# Shaping a nanobody against a helix-hairpin-helix protein

The surface this nanobody covers on its target, a bacterial helix-hairpin-helix domain-containing protein, combines a hydrophobic stretch near the N-terminus, loops with accessible backbone, and helices bearing charged side chains. All structures and binding outcomes here come from computation, not measurement.

Target sequence: MAGGHLILFGIPVDINSASLEDLTALSGIGRKKARQIINYRESSGGFKSVEDLEKVSGIGRKTLDKIASYLTI

Starting nanobody: QVQLVESGGGLVQPGGSLRLSCAASGSSSSTGISGWYRQAPGKQRELVAHITGFGITNYADSVKGRFTISRDNAKNTVYLQMNSLKPEDTAVYYCNEKYRPRDSSGRYSSNNEESWGQGTQVTVSS

Structure prediction before any mutation:
């Protein structure tokens, strides 16, 4: 199930493979930030931990704290 | 570890209402995905409703329009308002929390965790 529905069914969002729509379902993640997450994972070879999200432009600790429990690697 | 305590179950007549509460304690922060599940005798445990910490909800088809899940983040409590109850709603209701714990330095675990309450009986009978 894709297109922003994973969270509704209790399915964590895999930050290394999630679609733009699944990422924008996360609190504080709009289209711009979602694209930045995708760009980072493609250029860096992927995220190794949820902590690596702070390396993405526009994503700080406050945003990470809002979304960390809804992610998987 | 998050500890979950359900309350609000009981015996009610068809058409009646009950409100279940699930209070979370233990590790400090809210909030992953909170939910209510139920299990009737001889049946598998089934999803009733989910809610995220930012308010997105989902319901099983069998309860849509009758049940409402809600969350009070200040109290770390999730509620299930059950209206228009039917005999087929009779079950043990369990609350569930899916979350990512932090270590003592505040770093997030590599794994999500899941906690369950002990359950509260709801019986709908004339």
């Amino acid at each position: 199930m894709a297109g922003g529905h994973l969270i509704l069914f209790g399915i964590p969002v895999d930050i290394n493979s999630a679609s733009l729509e699944d990422l924008t379902a996360l609190s504080g993640i709009g289209r711009k930030k979602a694209r930045q997450i995708i760009n980072y994972r493609e250029s860096s070879g992927g995220f190794k931990s949820v902590e690596d999200l702070e390396k993405v432009s526009g994503i700080g600790r406050k945003t990470l704290d809002k979304i960390a429990s809804y992610l998987t690697i | 570890q998050v500890q979950l305590v359900e309350s609000g179950g009981g015996l009610v007549q068809p058409g009646g209402s009950l409100r279940l509460s699930c209070a979370a304690s233990g590790s400090s922060s809210s909030t992953g995905i909170s939910g209510w599940y139920r299990q009737a005798p001889g049946k598998q445990r089934e999803l009733v409703a989910h809610i995220t910490g930012f308010g997105i909800t989902n319901y099983a088809d069998s309860v849509k329009g009758r049940f409402t899940i809600s969350r009070d983040n200040a109290k770390n409590t999730v509620y299930l308002q059950m209206n228009s109850l039917k005999p087929e709603d009779t079950a043990v209701y369990y609350c569930n929390e899916k979350y990512r714990p932090r270590d003592s330095s505040g770093r997030y675990s590599s794994n999500n965790e899941e906690s369950w309450g002990q359950g509260t009986q709801v019986t709908v009978s004339s």

Numbering runs sequentially along each chain, without an antibody scheme. Initially, the binder's CDR1 and CDR2 loops gather around the target's Leu8 to Gly10 and Tyr70, while CDR3 reaches Val50, Glu51 and the stretch from Arg61 to Leu71. Each candidate makes substitutions in the best design so far and is compared with it.

## 1. Glycine 32 to tryptophan

Gly32 in CDR1 hydrogen-bonds through its backbone to the target's Tyr70. Tryptophan here is predicted to diminish binding sharply, and is dropped. No reliable bound structure emerges, perhaps because this close backbone approach leaves no room for a large ring.

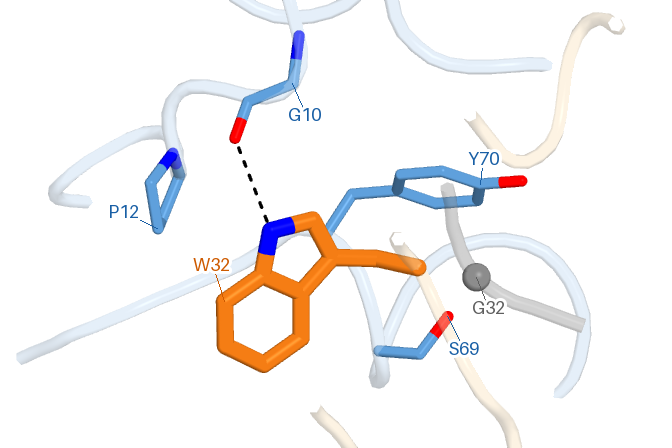
Glycine 32 to tryptophan near the target's Gly10, Pro12 and Tyr70, with the old residue gray, the new one orange and target residues blue. Throughout, dashed lines are the polar contacts of just the one model drawn; the discussion ignores those that don't recur across predictions.

## 2. Phenylalanine 54 to tryptophan

Phe54 in CDR2 rests against the target's Ser27 and Tyr70. The substitution is predicted to stabilize the complex and is carried forward. Trp54 keeps those contacts and adds the target's Leu26, so the larger ring probably covers more of this patch.

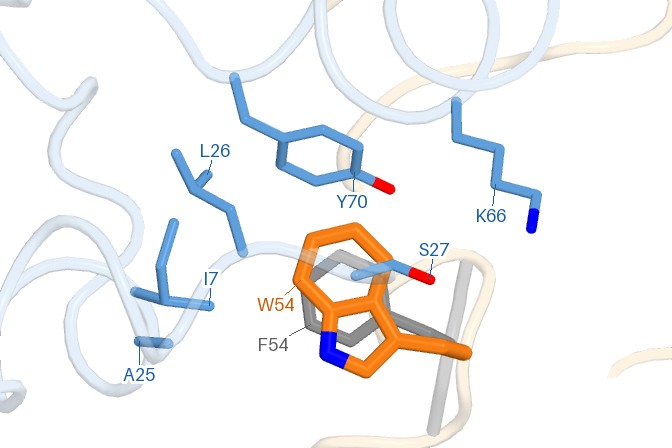
Phenylalanine 54 to tryptophan beside the target's Leu26, Ser27 and Tyr70.

## 3. Serine 30 to asparagine, arginine 100 to methionine, tyrosine 108 to threonine

Ser30 grazes the target's Ser69. In CDR3, Arg100 lies against the target's Val50, Ala68 and Ser69 and hydrogen-bonds to the backbone of Ala68 and Leu71. Tyr108 covers the target's Val50, Leu64 and Ala68, with hydrogen bonds to Glu51 and Asp65.

This candidate is predicted to destabilize the complex severely and is discarded. Its placement is uncertain. Losing two well-connected side chains is a plausible cause, though their effects cannot be separated.

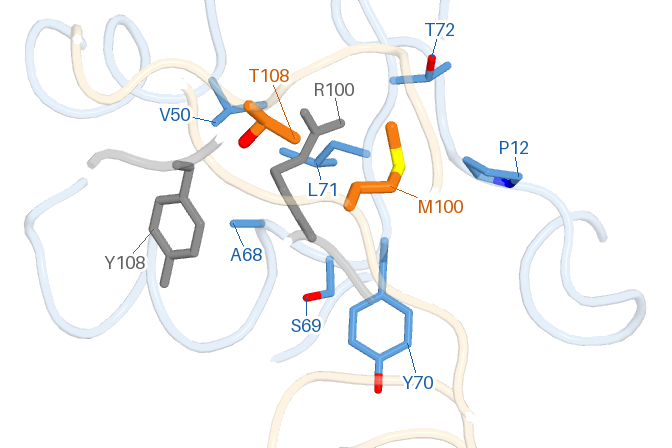
Arginine 100 to methionine and tyrosine 108 to threonine, overlaid on the earlier pose near the target's Val50, Ala68 and Leu71.

## 4. Arginine 100 to asparagine

Here Arg100, which reaches the target's Ala68 and Leu71 backbone, changes alone. The result is predicted to diminish binding, so arginine stays. Asn100 retains only a backbone hydrogen bond to the target's Ser69 and seems too short for the rest. A new contact between the binder's Ser110 and the target's Ile73 apparently cannot compensate.

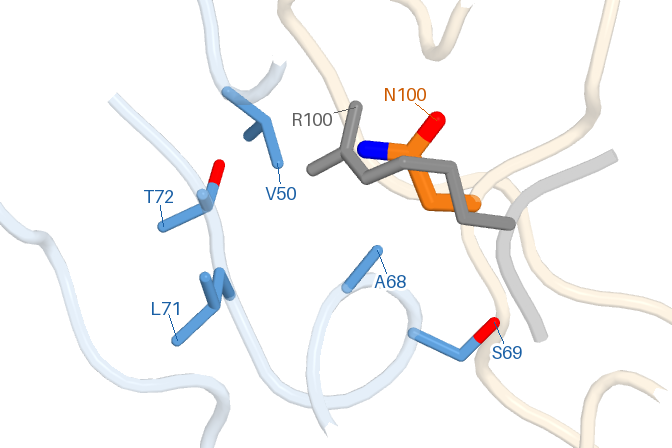
Arginine 100 to asparagine near the target's Ala68, Ser69 and Leu71.

## 5. Threonine 31 to methionine, histidine 50 to glutamine, tyrosine 108 to isoleucine

Thr31 bonds through its backbone to the target's Tyr70. His50 hydrogen-bonds to the target's Leu8 backbone and touches Phe9, while Tyr108 spans Val50 to Asp65. Together, the substitutions are predicted to diminish binding greatly and are rejected. The model finds no convincing arrangement. Isoleucine lacks tyrosine's reach and hydroxyl, but the other changes may also matter.

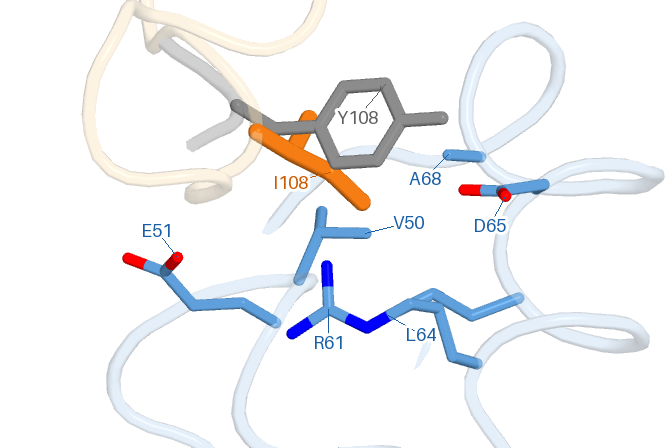
Tyrosine 108 to isoleucine among the target's Val50, Leu64, Asp65 and Ala68.

## 6. Glycine 53 to phenylalanine, isoleucine 56 to phenylalanine, asparagine 58 to tryptophan

In CDR2, Gly53 makes a backbone hydrogen bond to the target's Tyr70, Ile56 touches Ile7 and Leu8, and Asn58 bonds to the Leu8 backbone. The trio is predicted to destabilize the complex and is set aside.

Phe53 preserves the backbone bond, Phe56 loses the target's Ile7, and Trp58 trades its hydrogen bond for contact with Phe9. The added rings seem not to repay what is lost.

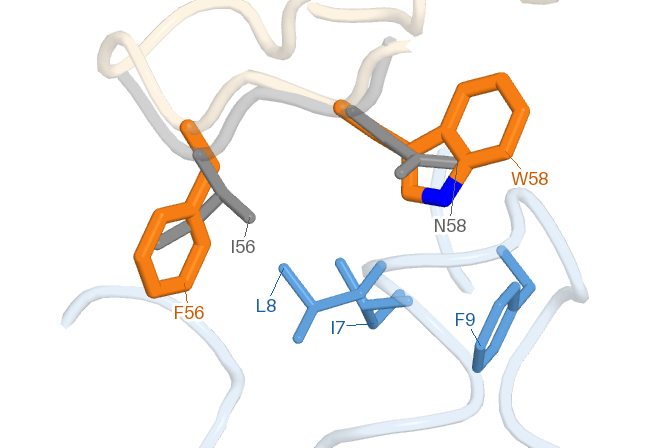
Asparagine 58 to tryptophan and isoleucine 56 to phenylalanine beside the target's Ile7, Leu8 and Phe9.

## 7. Threonine 31 to leucine, tyrosine 108 to isoleucine, asparagine 112 to valine

Thr31 contacts the target's Tyr70, Tyr108 sits over Val50 and Leu64, and Asn112 in CDR3 hydrogen-bonds to the Leu71 backbone. This combination is predicted to destabilize the complex markedly and goes no further. No dependable pose results. All three new side chains are unable to hydrogen-bond, which may contribute.

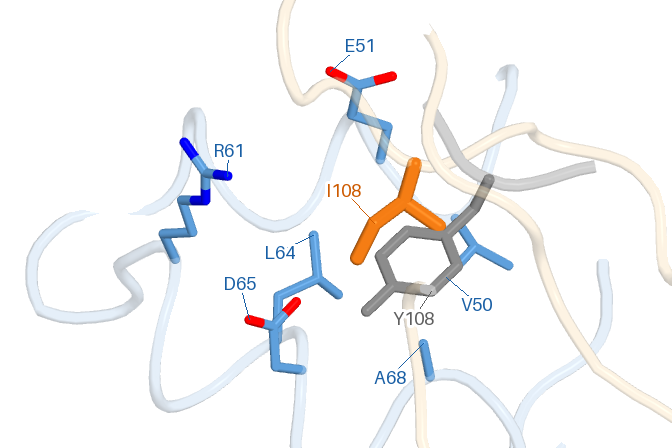
Tyrosine 108 to isoleucine near the target's Val50, Glu51 and Asp65.

## 8. Asparagine 58 to aspartate, glycine 106 to serine, tyrosine 108 to arginine

Asn58 bonds to the target's Leu8 backbone, Gly106 uses its own backbone to meet Arg61, and Tyr108 covers Val50, Leu64 and Ala68. These changes are predicted to diminish binding steeply, and none is kept. The bound geometry is unresolved. Arginine may suit that nonpolar patch poorly, although this candidate does not isolate it.

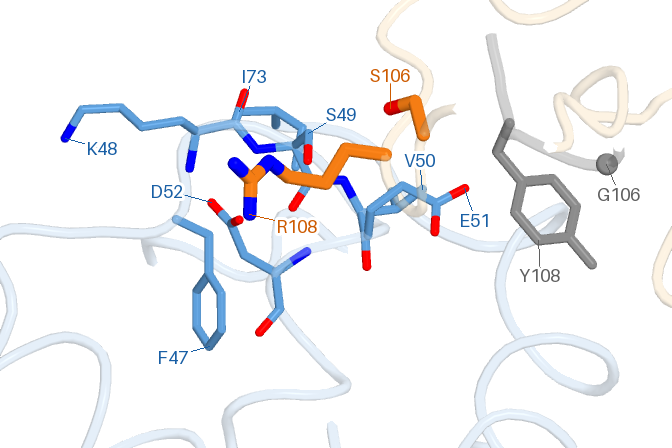
Tyrosine 108 to arginine and glycine 106 to serine, laid onto the earlier pose near the target's Ser49, Val50 and Glu51.

## 9. Asparagine 112 to tryptophan

Asn112 hydrogen-bonds to the target's Leu71 backbone. Replacing it is predicted to destabilize the complex, so asparagine remains. Trp112 leans on the target's Pro12 instead, suggesting that this packing is worth less than the polar contact.

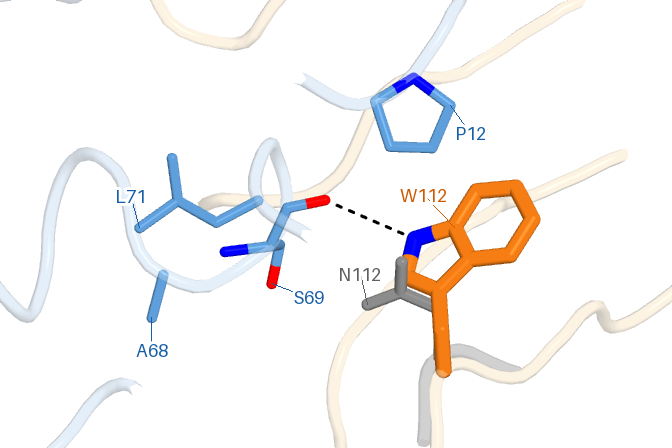
Asparagine 112 to tryptophan near the target's Pro12 and Leu71.

## 10. Threonine 52 to leucine

Thr52 in CDR2 touches the target's Tyr70. Leucine is predicted to boost binding and joins the best design so far. It holds that contact and also reaches the target's Ile7, probably because a longer nonpolar side chain can bridge them.

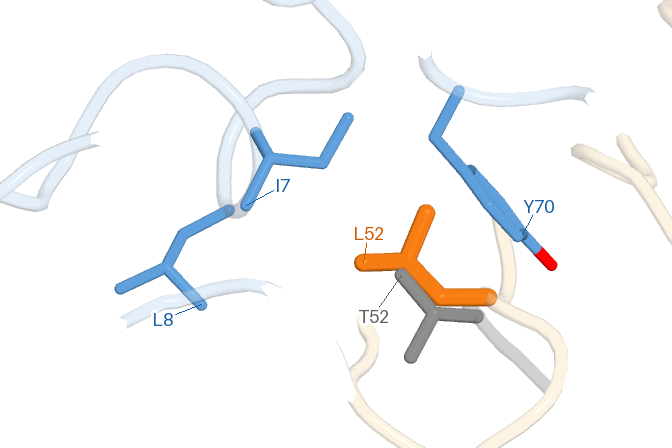
Threonine 52 to leucine beside the target's Ile7, Leu8 and Tyr70.

## 11. Isoleucine 33 to tryptophan, leucine 52 to threonine, glycine 53 to valine

Ile33 in CDR1 meets the target's Gly10 and Tyr70, Leu52 touches Ile7 and Tyr70, and Gly53 bonds through its backbone to Tyr70. The set is predicted to stabilize the complex, and all three carry forward.

Trp33 contacts the target's Ile7, Gly10, Ile11, Pro12 and Tyr70 and hydrogen-bonds to the Ile7 backbone. Val53 adds packing against Tyr70, while Thr52 gives up Ile7. A backbone bond to the target's Ser69 shifts from the binder's Thr31 to Ser30. Tryptophan may take over leucine's role at Ile7, but the credit belongs to the group.

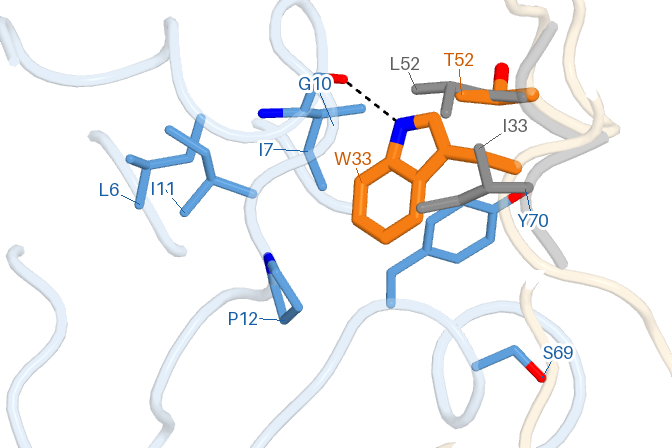
Isoleucine 33 to tryptophan and leucine 52 to threonine among the target's Ile7, Gly10, Pro12 and Tyr70.

## 12. Serine 109 to aspartate

Ser109 in CDR3 has no consistent target contact. Aspartate is predicted to leave binding about the same and is not adopted. It only brushes the target's Ser49 and Glu51. The binder's Arg107 gains a salt bridge to Glu51 while Tyr108 loses contact with the target's Arg61, changes that may cancel.

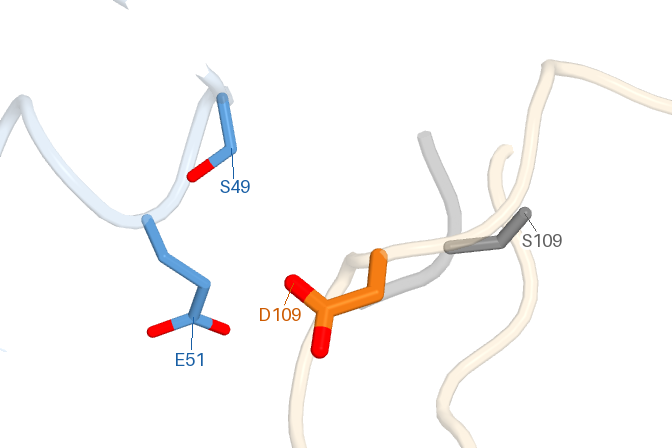
Serine 109 to aspartate near the target's Ser49 and Glu51.

## 13. Arginine 107 to tyrosine

Arg107 lies against the target's Glu51. Predicted binding hardly changes with tyrosine, and arginine is retained. Tyr107 makes the same contact amid some rearrangement elsewhere, so positive charge seems unnecessary here.

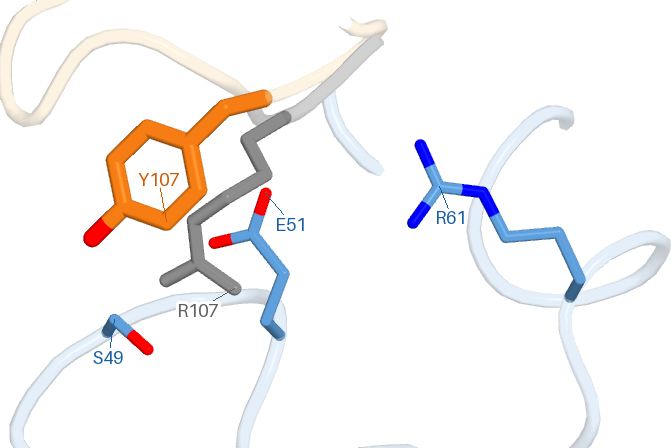
Arginine 107 to tyrosine near the target's Ser49, Glu51 and Arg61.

## 14. Serine 30 to tyrosine, glycine 106 to glutamate, arginine 107 to methionine

Ser30 and Gly106 make backbone hydrogen bonds to the target's Ser69 and Arg61, respectively, and Arg107 touches Glu51. The candidate is predicted to diminish binding substantially and is abandoned.

Glu106 and Met107 preserve their contacts, but Tyr30 has no lasting one. The binder's Asn112 also loses the target's Leu71, and Tyr108 loses Arg61. These losses do not clearly explain so large a drop.

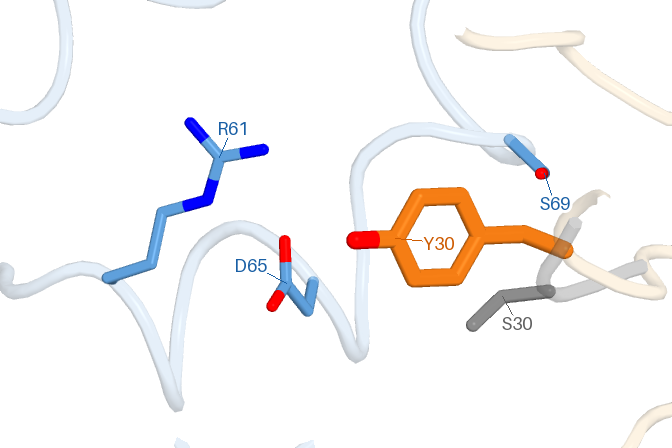
Serine 30 to tyrosine with the target's Arg61, Asp65 and Ser69.

## 15. Tryptophan 54 to arginine

Trp54 now rests on the target's Ser27 and Tyr70. Arginine is predicted to leave the complex about as stable, and tryptophan stays. Arg54 keeps only Ser27, while the binder's Val53 loses its Tyr70 packing and Arg100 its bond to the target's Ser69. The contacts do not explain this tolerance, but a ring appears optional in this background.

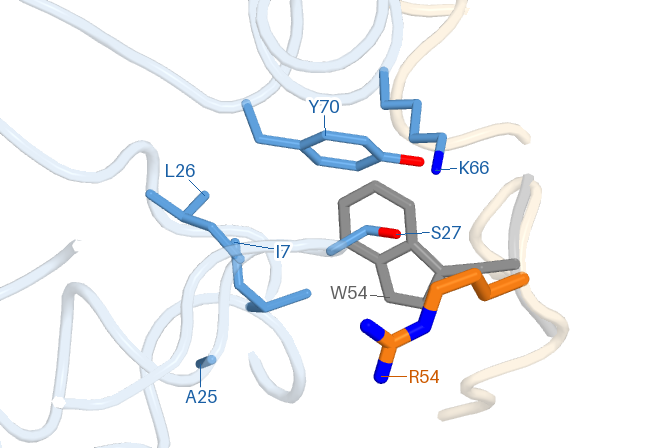
Tryptophan 54 to arginine beside the target's Leu26, Ser27 and Tyr70.

## 16. Arginine 100 to leucine

Arg100 combines packing on the target's Val50, Ala68 and Ser69 with hydrogen bonds to the Ala68 and Leu71 backbone. Leucine is predicted to destabilize the complex and is not kept.

Leu100 preserves the packing but loses those bonds. The binder's Asn112 moves from the target's Leu71 to Pro12 and Ser69, and the binder's Lys98 reaches Gly10. Taken with the asparagine result, this suggests that arginine's long reach to the backbone matters.

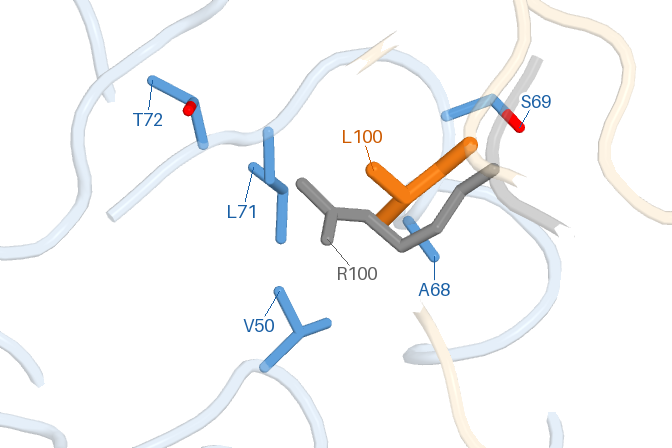
Arginine 100 to leucine near the target's Val50, Ala68 and Leu71.

## 17. Serine 34 to methionine

Ser34 in CDR1 makes no persistent contact with the target. Methionine is predicted to boost binding and is kept. It makes none either, but the binder's Thr31 gains hydrogen bonds to the target's Ser69 and Tyr70, while Ser30 loses Ser69 and Tyr108 loses Arg61. The effect is probably indirect, perhaps through the shape of CDR1.

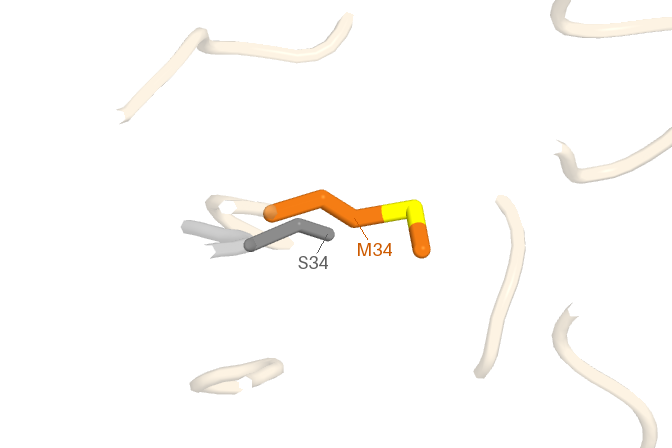
Serine 34 to methionine, with no target residue close enough to draw.

## What this target wants from a binder

Candidate 17 is the best overall, with a confidently modelled interface and far better predicted binding than the start. It differs by Trp33, Met34, Val53 and Trp54.

Final nanobody: QVQLVESGGGLVQPGGSLRLSCAASGSSSSTGWMGWYRQAPGKQRELVAHITVWGITNYADSVKGRFTISRDNAKNTVYLQMNSLKPEDTAVYYCNEKYRPRDSSGRYSSNNEESWGQGTQVTVSS

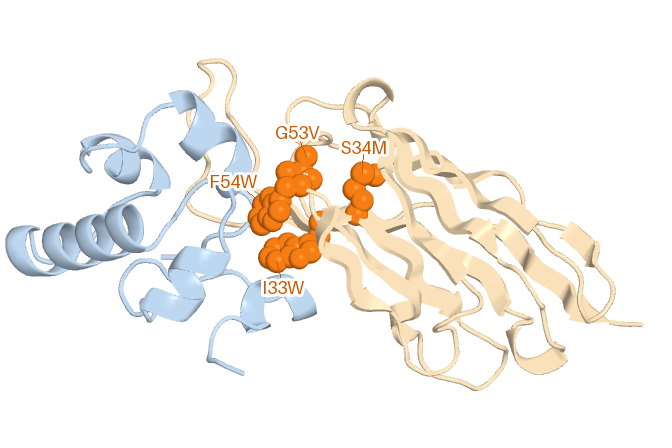
The final complex, with the target pale blue, the binder pale orange and side chains that differ from the start as orange spheres.

The predictions favor enclosing the target's Tyr70 with backbone hydrogen bonds from binder positions 31 to 33 and 53, plus nonpolar packing nearby. Reaching the target's Ile7 accompanies gains, through leucine at 52 or tryptophan at 33 with its companion substitutions. At 54, tryptophan outperforms phenylalanine, though arginine is later tolerated. Methionine at 34 seems to help indirectly, and His50 maintains a bond to the target's Leu8 backbone.

In CDR3, the predictions favor hydrogen-bond donors facing the target's backbone: long Arg100 for Ala68 and Leu71, and Asn112 for Leu71. Tyr108 supplies a ring over the target's Val50, Leu64 and Ala68 and a bond to Asp65. Every candidate lacking it fares far worse, although it never changes alone. Positions 107 and 109 appear more forgiving.

The predictions argue against bulk at Gly32, shorter side chains at 100, and trading hydrogen bonds to the target's backbone for hydrophobic contact alone.